The site to be bound on this ribonuclease P protein component, from the Nitrospinae/Tectomicrobia group, poses a problem of mixed chemistry. Prolines, a leucine, alanines and glycines offer modest nonpolar surfaces, but they lie among charged side chains. A binder has to cover the former without stripping water from the latter and leaving them unpartnered.

Target sequence: MRIRRGAEFALVLRKGRKRGNPLFTLHILRTEGAAVRLGVIASRGAGGAVQRNRAKRLLREAFRRLRPGLPPGLDMVAVAKRPLAEAGLSDVEGALRDALDRSGR

Starting nanobody (VHH): QVQLQESGGGLVQPGGSLRLSCAASGFDSSLKWQSWVRQAPGEGREWVSTIITGSGGAYYADSVEGRFTIARDNVKNTLYLLMDSLKSDDTAVYYCARSPTPNPFSPDAYWGQGTQVTVSS

Modelled complex:
Amino acid sequence: MRIRRGAEFALVLRKGRKRGNPLFTLHILRTEGAAVRLGVIASRGAGGAVQRNRAKRLLREAFRRLRPGLPPGLDMVAVAKRPLAEAGLSDVEGALRDALDRSGR
Amino acid sequence: QVQLQESGGGLVQPGGSLRLSCAASGFDSSLKWQSWVRQAPGEGREWVSTIITGSGGAYYADSVEGRFTIARDNVKNTLYLLMDSLKSDDTAVYYCARSPTPNPFSPDAYWGQGTQVTVSS
């Protein structure tokens, strides 16, 4: 299975800085490389299969829109919450931007 | 034009309880997402809890789940945060917010002035 991928998620979840909102919790870990990566977790808490697939798609699309403006060396994991599947893309993008920006560390 | 006014903050010992209130004046049915957000000294803003008018779903940050309860009184148009088992890490200014989207950090959200909660022996 993807034990190596599981270890990467676990590291970010354990060591990353957390930023929560009603749509998701974002874990952010600075890395030495140049890559900017997003993993998405949508468990049963995020809804049924349709809702979970939509949550993943929204987060990945929002990330794609924001990625050009991000500094290098970021590993991130977003843990979806139930309201995410009911949100619009602009809401998800705004929440992701706020989590990455600015109000603090 | 909506105005929000928090109250109920204060000094409490670790393990103690507080109830915060947020009275809303003015009406805007589009502002159905109601949130608590807090800011500790030297920290960024931290989302605490959200409830949605109508469907009634309630959501909590991991750091407070099981200890805090968000509730609303539709008659009084008042949002509450019941805080139990308080810890020093809960020390912060607590703000309520109402927004037309699930994101309380949106520019379309309305915020109150905040109420101080201090957890100290």

Every structure here is a computed model, and every outcome a prediction drawn from it, not a measurement. Residues are numbered sequentially along each chain, not by an antibody scheme.

At the start, the binder's framework Trp47 lies against target Gly20, Asn21, Pro22 and Lys81, while framework Arg45 and Asp62 form salt bridges with target Asp98 and Lys18, respectively. Binder Thr50 and Pro104 meet target Pro22, and binder Trp33 and Tyr59 meet target Pro83. Along CDR3, Thr101, Pro102, Asn103 and Phe105 touch target Asp91, Leu23, Ala95 and Asp98, in that order. Each variant is made from and compared with the working design, the best one so far.

## Variant 1: F105Y

My read on F105Y is that it probably makes no real difference to predicted affinity. Either ring at this CDR3 position rests against target Asp98. The binder gains a contact between its Pro102 and target Asp91 but loses the Arg45 salt bridge, which may be an even trade. Phe105 stays.

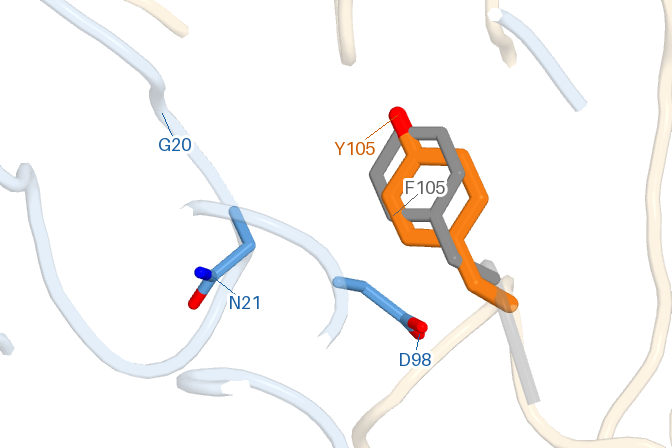
F105Y near target Gly20, Asn21 and Asp98, with the old side chain gray, the new one orange and target residues blue. Only one of the repeated predictions is pictured each time, with dashes for its possible hydrogen bonds; only those that persist from model to model count as bonds in the text.

## Variant 2: T50F

For the T50F variant, predicted affinity falls relative to the working design. Thr50, in CDR2, sits against target Pro22, whereas the phenylalanine variant cannot be placed reliably on the target. I suspect the ring is too large for the space, and the threonine is kept.

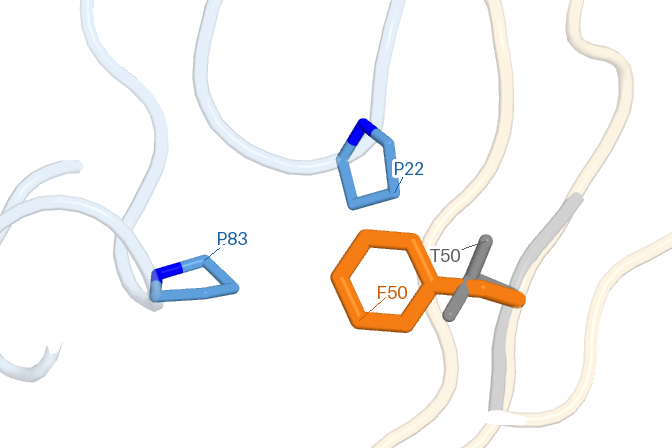
T50F laid onto the earlier design's pose, with target Pro22 and Pro83.

## Variant 3: W33M and T50I

If we introduce W33M and T50I, we can expect looser binding. Methionine removes the flat CDR1 ring that lay on target Pro83, and isoleucine replaces a hydroxyl with extra hydrocarbon beside target Pro22. Aromatic faces generally pair well with proline, but the modeled complex is uncertain and either change could be responsible. Neither is kept.

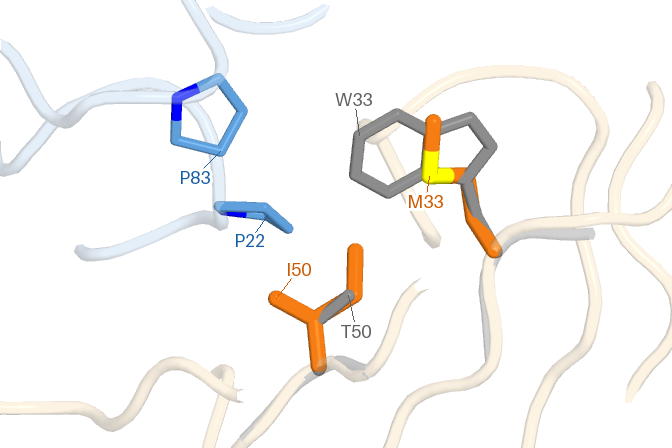
W33M and T50I laid onto the earlier design's pose, with target Pro22 and Pro83.

## Variant 4: T50N and F105Y

According to the prediction, the variant with T50N and F105Y binds worse than the working design. No dependable arrangement emerges to show what becomes of the contacts with target Pro22 and Asp98. Since F105Y alone is about neutral, suspicion falls on T50N, whose amide may suit a proline neighbor less well than threonine's methyl group does. Both changes are dropped.

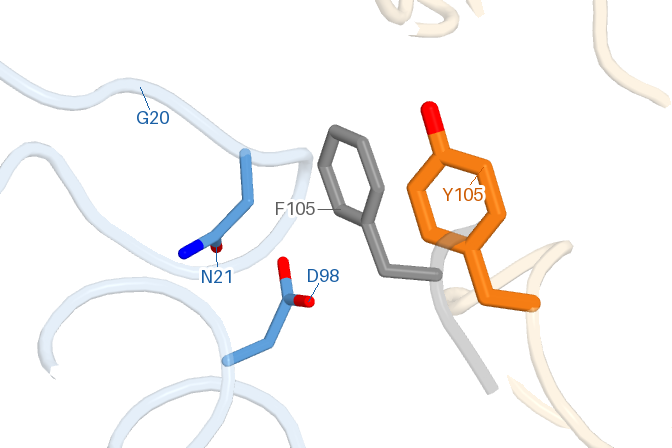
The F105Y change of this pair, with target Gly20, Asn21 and Asp98.

## Variant 5: P102V

Modeling suggests that with P102V the binder loses affinity. Pro102 of CDR3 touches target Leu23, and the valine's position is unresolved. Valine is also nonpolar, so what it lacks may be proline's shape or its restraint on the backbone. The proline stays.

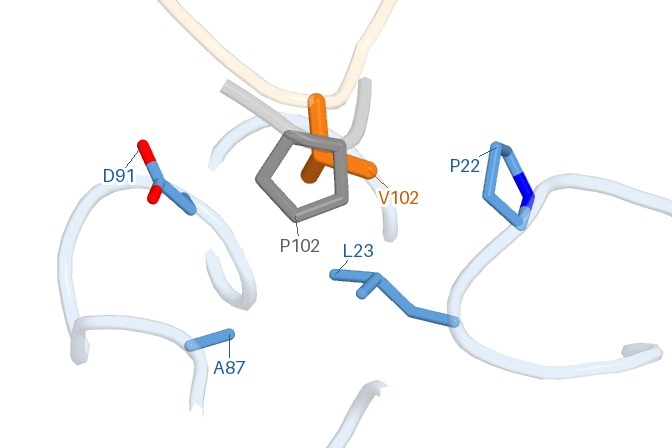
P102V with target Pro22, Leu23, Ala87 and Asp91.

## Variant 6: P102M

In the P102M variant, predicted binding is weaker than in the working design. A flexible methionine might in principle mold itself to target Leu23, yet the model again finds no convincing fit, and the change is dropped. Both replacements suggest that hydrophobicity alone cannot stand in for the proline ring.

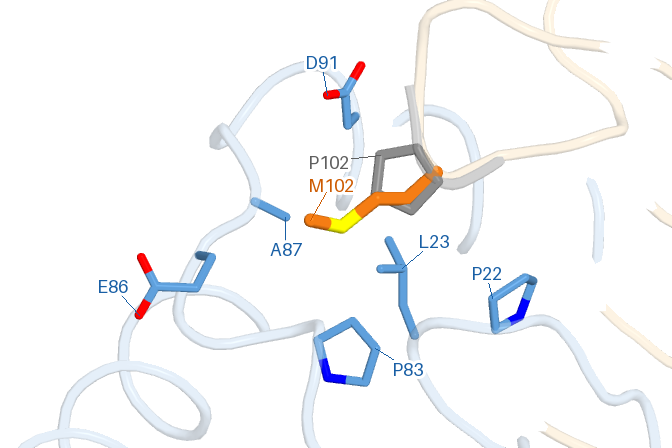
P102M with target Pro22, Leu23, Pro83, Glu86, Ala87 and Asp91.

## Variant 7: S30R

I read S30R as probably leaving predicted affinity where it is. Neither serine nor arginine at this CDR1 position keeps contact with the target, so the added charge presumably has no partner within reach. The working design is still the starting sequence.

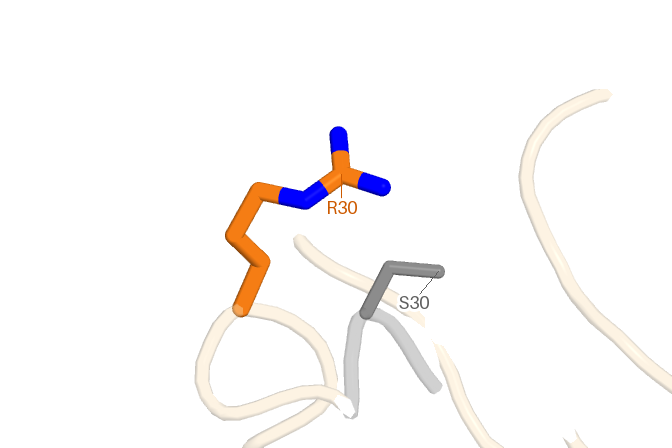
S30R, with no target residue close enough to draw.

## Variant 8: N103Y

For the N103Y variant, predicted affinity rises sharply. Asn103 in CDR3 touched only target Ala95. The tyrosine lies along the target helix over Asp91, Gly94 and Ala95, hydrogen bonding to the backbone of the latter two and to Asp98. Glycine and alanine leave a helix surface exposed, which probably lets a ring settle close while its hydroxyl finds polar partners.

Elsewhere, binder Trp33 gains contact with target Glu86, and binder Pro102 with target Glu86 and Ala87. The binder's Arg45 and Phe105 give up their salt bridge and packing with target Asp98, apparently an affordable loss. N103Y enters the working design.

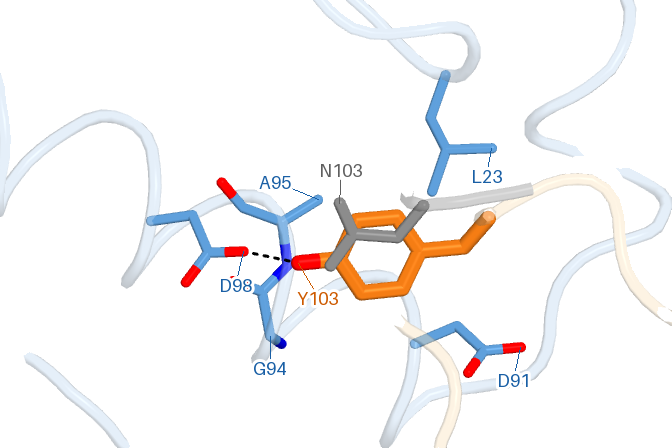
N103Y with target Leu23, Asp91, Gly94, Ala95 and Asp98.

## Variant 9: I52R, G54S and P100K

If we introduce I52R, G54S and P100K, the model gives us tighter binding. Ile52 in CDR2 had no lasting partner, but arginine, long and positively charged, forms a salt bridge with target Glu86. Positions 54 in CDR2 and 100 in CDR3 hold no steady contact before or after. The bridge is the likeliest explanation, though this variant does not isolate it. All three changes are carried forward.

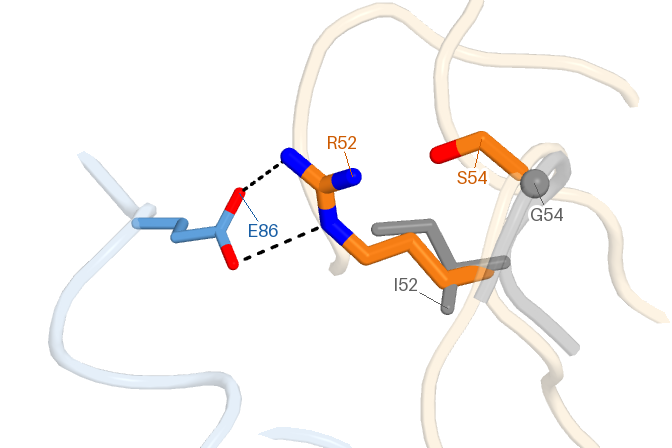
I52R and G54S with target Glu86.

## Variant 10: T53V and P104V

The prediction has the variant with T53V and P104V binding better than the working design. Position 53 in CDR2 has no regular target contact either way, and Val104 in CDR3 loses the proline's contact with target Pro22. Meanwhile, binder Tyr103 now packs against target Asp98. Perhaps a freer loop seats the tyrosine better, but the contacts do not settle the cause. Both changes are adopted.

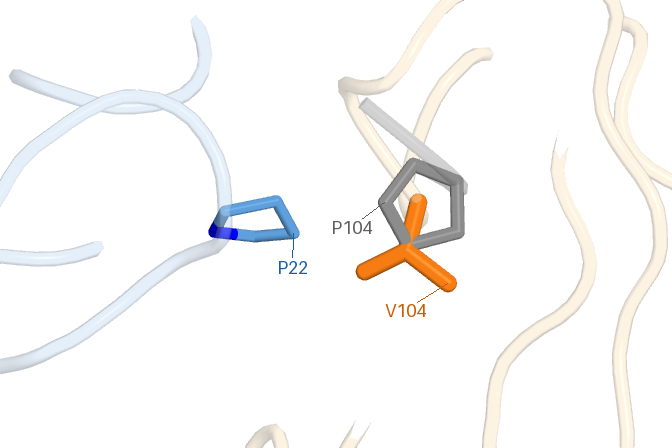
P104V with target Pro22.

## Variant 11: T101H

Modeling suggests that upon T101H the binder loses a great deal of affinity. In the working design, Thr101 of CDR3 both packs against and hydrogen bonds to target Asp91. Histidine only grazes target Glu86 and Asp91, and binder Tyr103 loses its packing against target Asp98. The short hydroxyl side chain seems to meet the carboxylate in a way the bulkier imidazole cannot. Thr101 stays.

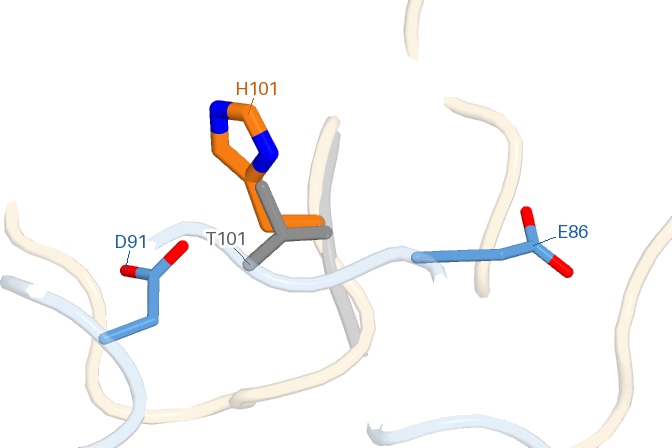
T101H with target Glu86 and Asp91.

## Variant 12: T101N and P102D

With T101N and P102D, computed binding is far weaker than in the working design. The changes remove the threonine that bonds to target Asp91 and the proline that by now touches target Leu23, Pro83, Glu86 and Ala87. An aspartate would plausibly be unwelcome on a nonpolar patch flanked by acids, but the new geometry is too uncertain to confirm that or divide the blame. Neither is kept.

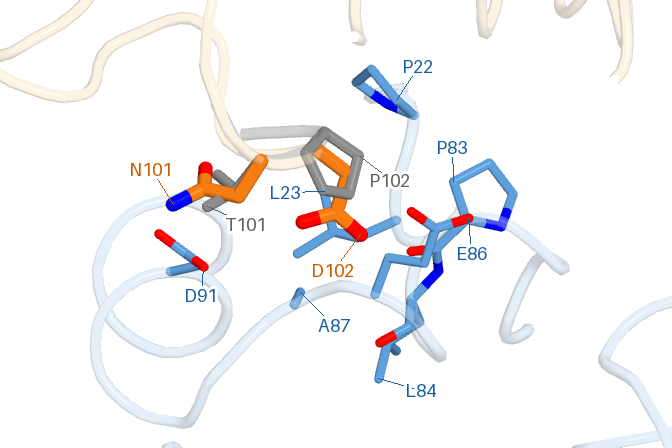
T101N and P102D laid onto the earlier design's pose, with target residues including Leu23, Pro83, Glu86, Ala87 and Asp91.

## Variant 13: R52L and Y103N

My read on R52L with Y103N is a large loss of predicted affinity. Leucine gives up the salt bridge to target Glu86, and asparagine retains only target Ala95 from the tyrosine's footprint. The binder shifts: its Trp33 leaves target Glu86, and its Pro102 leaves target Pro83 and Glu86.

Binder Trp47 and Phe105 regain target Lys81 and Asp98, respectively, and binder Arg45 makes a backbone hydrogen bond with target Arg102, but these apparently do not compensate. Given the effect of N103Y alone, its reversal probably explains much of the loss. The pair is dropped.

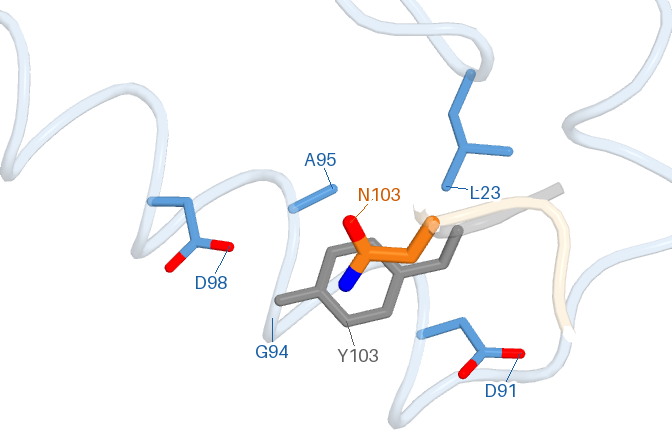
Y103N with target Leu23, Asp91, Gly94, Ala95 and Asp98.

## Variant 14: R52Q, T101I and F105Y

For the variant combining R52Q, T101I and F105Y, predicted affinity falls steeply. Glutamine removes the charge facing target Glu86, and isoleucine removes the hydroxyl facing target Asp91, while binder Phe105 was only brushing target Asp98. There is no trustworthy complex to inspect. I suspect T101I, given the histidine result, but cannot separate it from the others. None is kept.

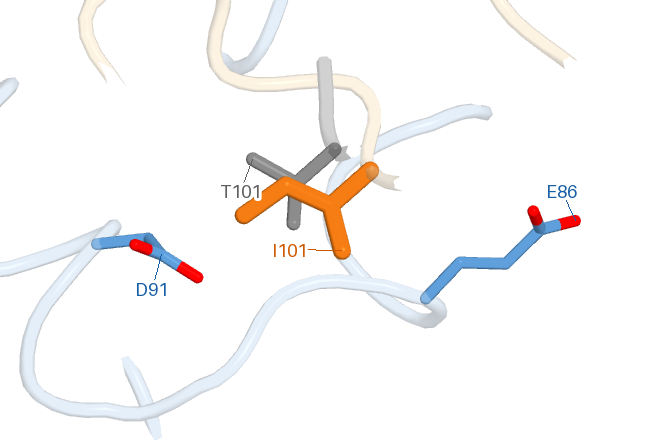
T101I with target Glu86 and Asp91.

## Variant 15: T101N and Y103N

If we introduce T101N and Y103N, we can expect much looser binding. Together they remove the CDR3 side chains that hydrogen bond to the target helix at Asp91, Gly94 and Asp98. Asparagine can hydrogen bond too, yet the model settles on no clear arrangement, which suggests that shape and reach matter alongside polarity. The working design stands.

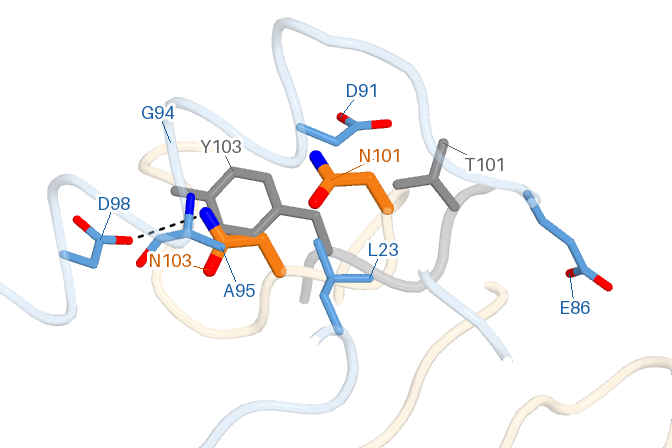
T101N and Y103N with target Leu23, Glu86, Asp91, Gly94, Ala95 and Asp98.

## Variant 16: R52N

According to the prediction, the R52N variant binds about as well as the working design. Asparagine replaces the arginine's salt bridge with a hydrogen bond to target Glu86, and binder Lys32 now forms a salt bridge to that same glutamate. The acid still has a positive partner, which may explain the level result. Arg52 stays.

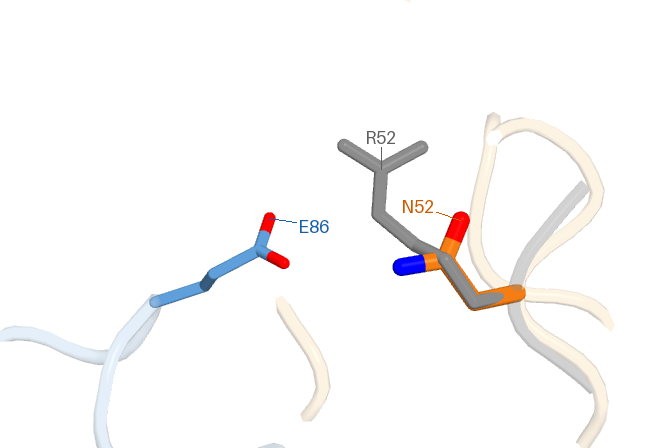
R52N with target Glu86.

## Variant 17: R52L and S106G

Modeling suggests that with R52L and S106G the binder loses affinity. Leucine cannot pair with target Glu86, and no substitute bridge appears. Position 106 in CDR3 has no consistent contact as either residue. The lost bridge is the visible explanation, although glycine could also loosen the loop. Neither change is kept.

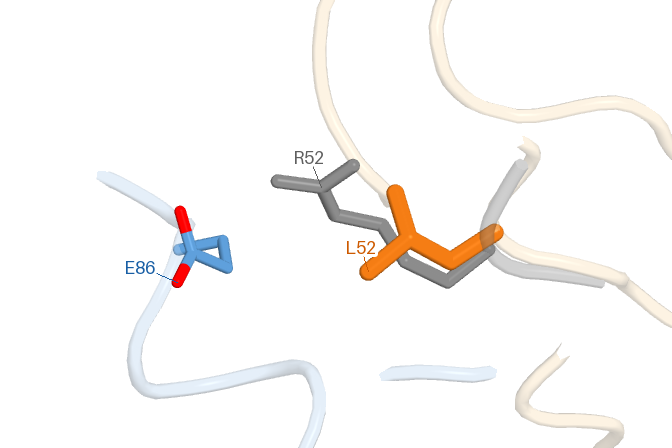
R52L with target Glu86.

## The final design and what the target wants

The best design overall is variant 10, carrying I52R, T53V, G54S, P100K, N103Y and P104V. It is predicted to bind far better than the start, and its interface is modeled with confidence.

Final sequence: QVQLQESGGGLVQPGGSLRLSCAASGFDSSLKWQSWVRQAPGEGREWVSTIRVSSGGAYYADSVEGRFTIARDNVKNTLYLLMDSLKSDDTAVYYCARSKTPYVFSPDAYWGQGTQVTVSS

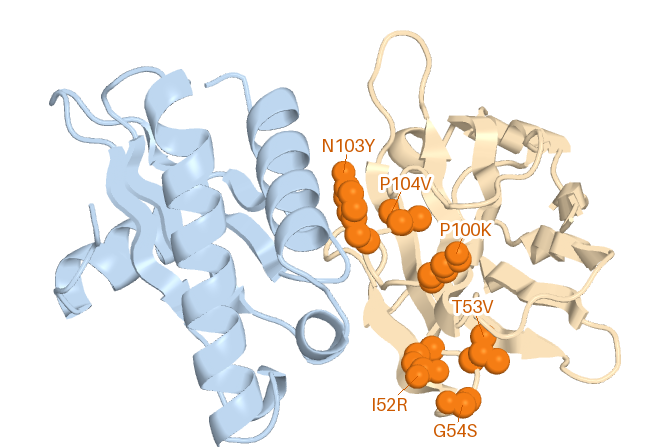
The final complex, with the target pale blue, the binder pale orange and the side chains that differ from the start as orange spheres.

The predictions favor a CDR3 that combines close packing with hydrogen bonds along the target helix. The clearest case is tyrosine at binder position 103, lying over target Gly94 and Ala95 and bonding to the Gly94 backbone and Asp98. Beside it, they favor a small hydroxyl-bearing threonine at 101 for target Asp91, and proline at 102 against target Leu23, Pro83, Glu86 and Ala87. In CDR2, they favor a polar partner at 52 for target Glu86, either arginine or an asparagine backed by binder Lys32.

Around that core, the modeled binder keeps a compact Thr50 on target Pro22 and an aromatic Trp33 on target Pro83 and Glu86. Its Trp47, Tyr59 and Asp62 also hold contacts, but no variant tests them. The predictions argue against bulk at binder position 50, replacing Thr101 or Pro102, shrinking Tyr103 and, less certainly, a purely nonpolar side chain at 52.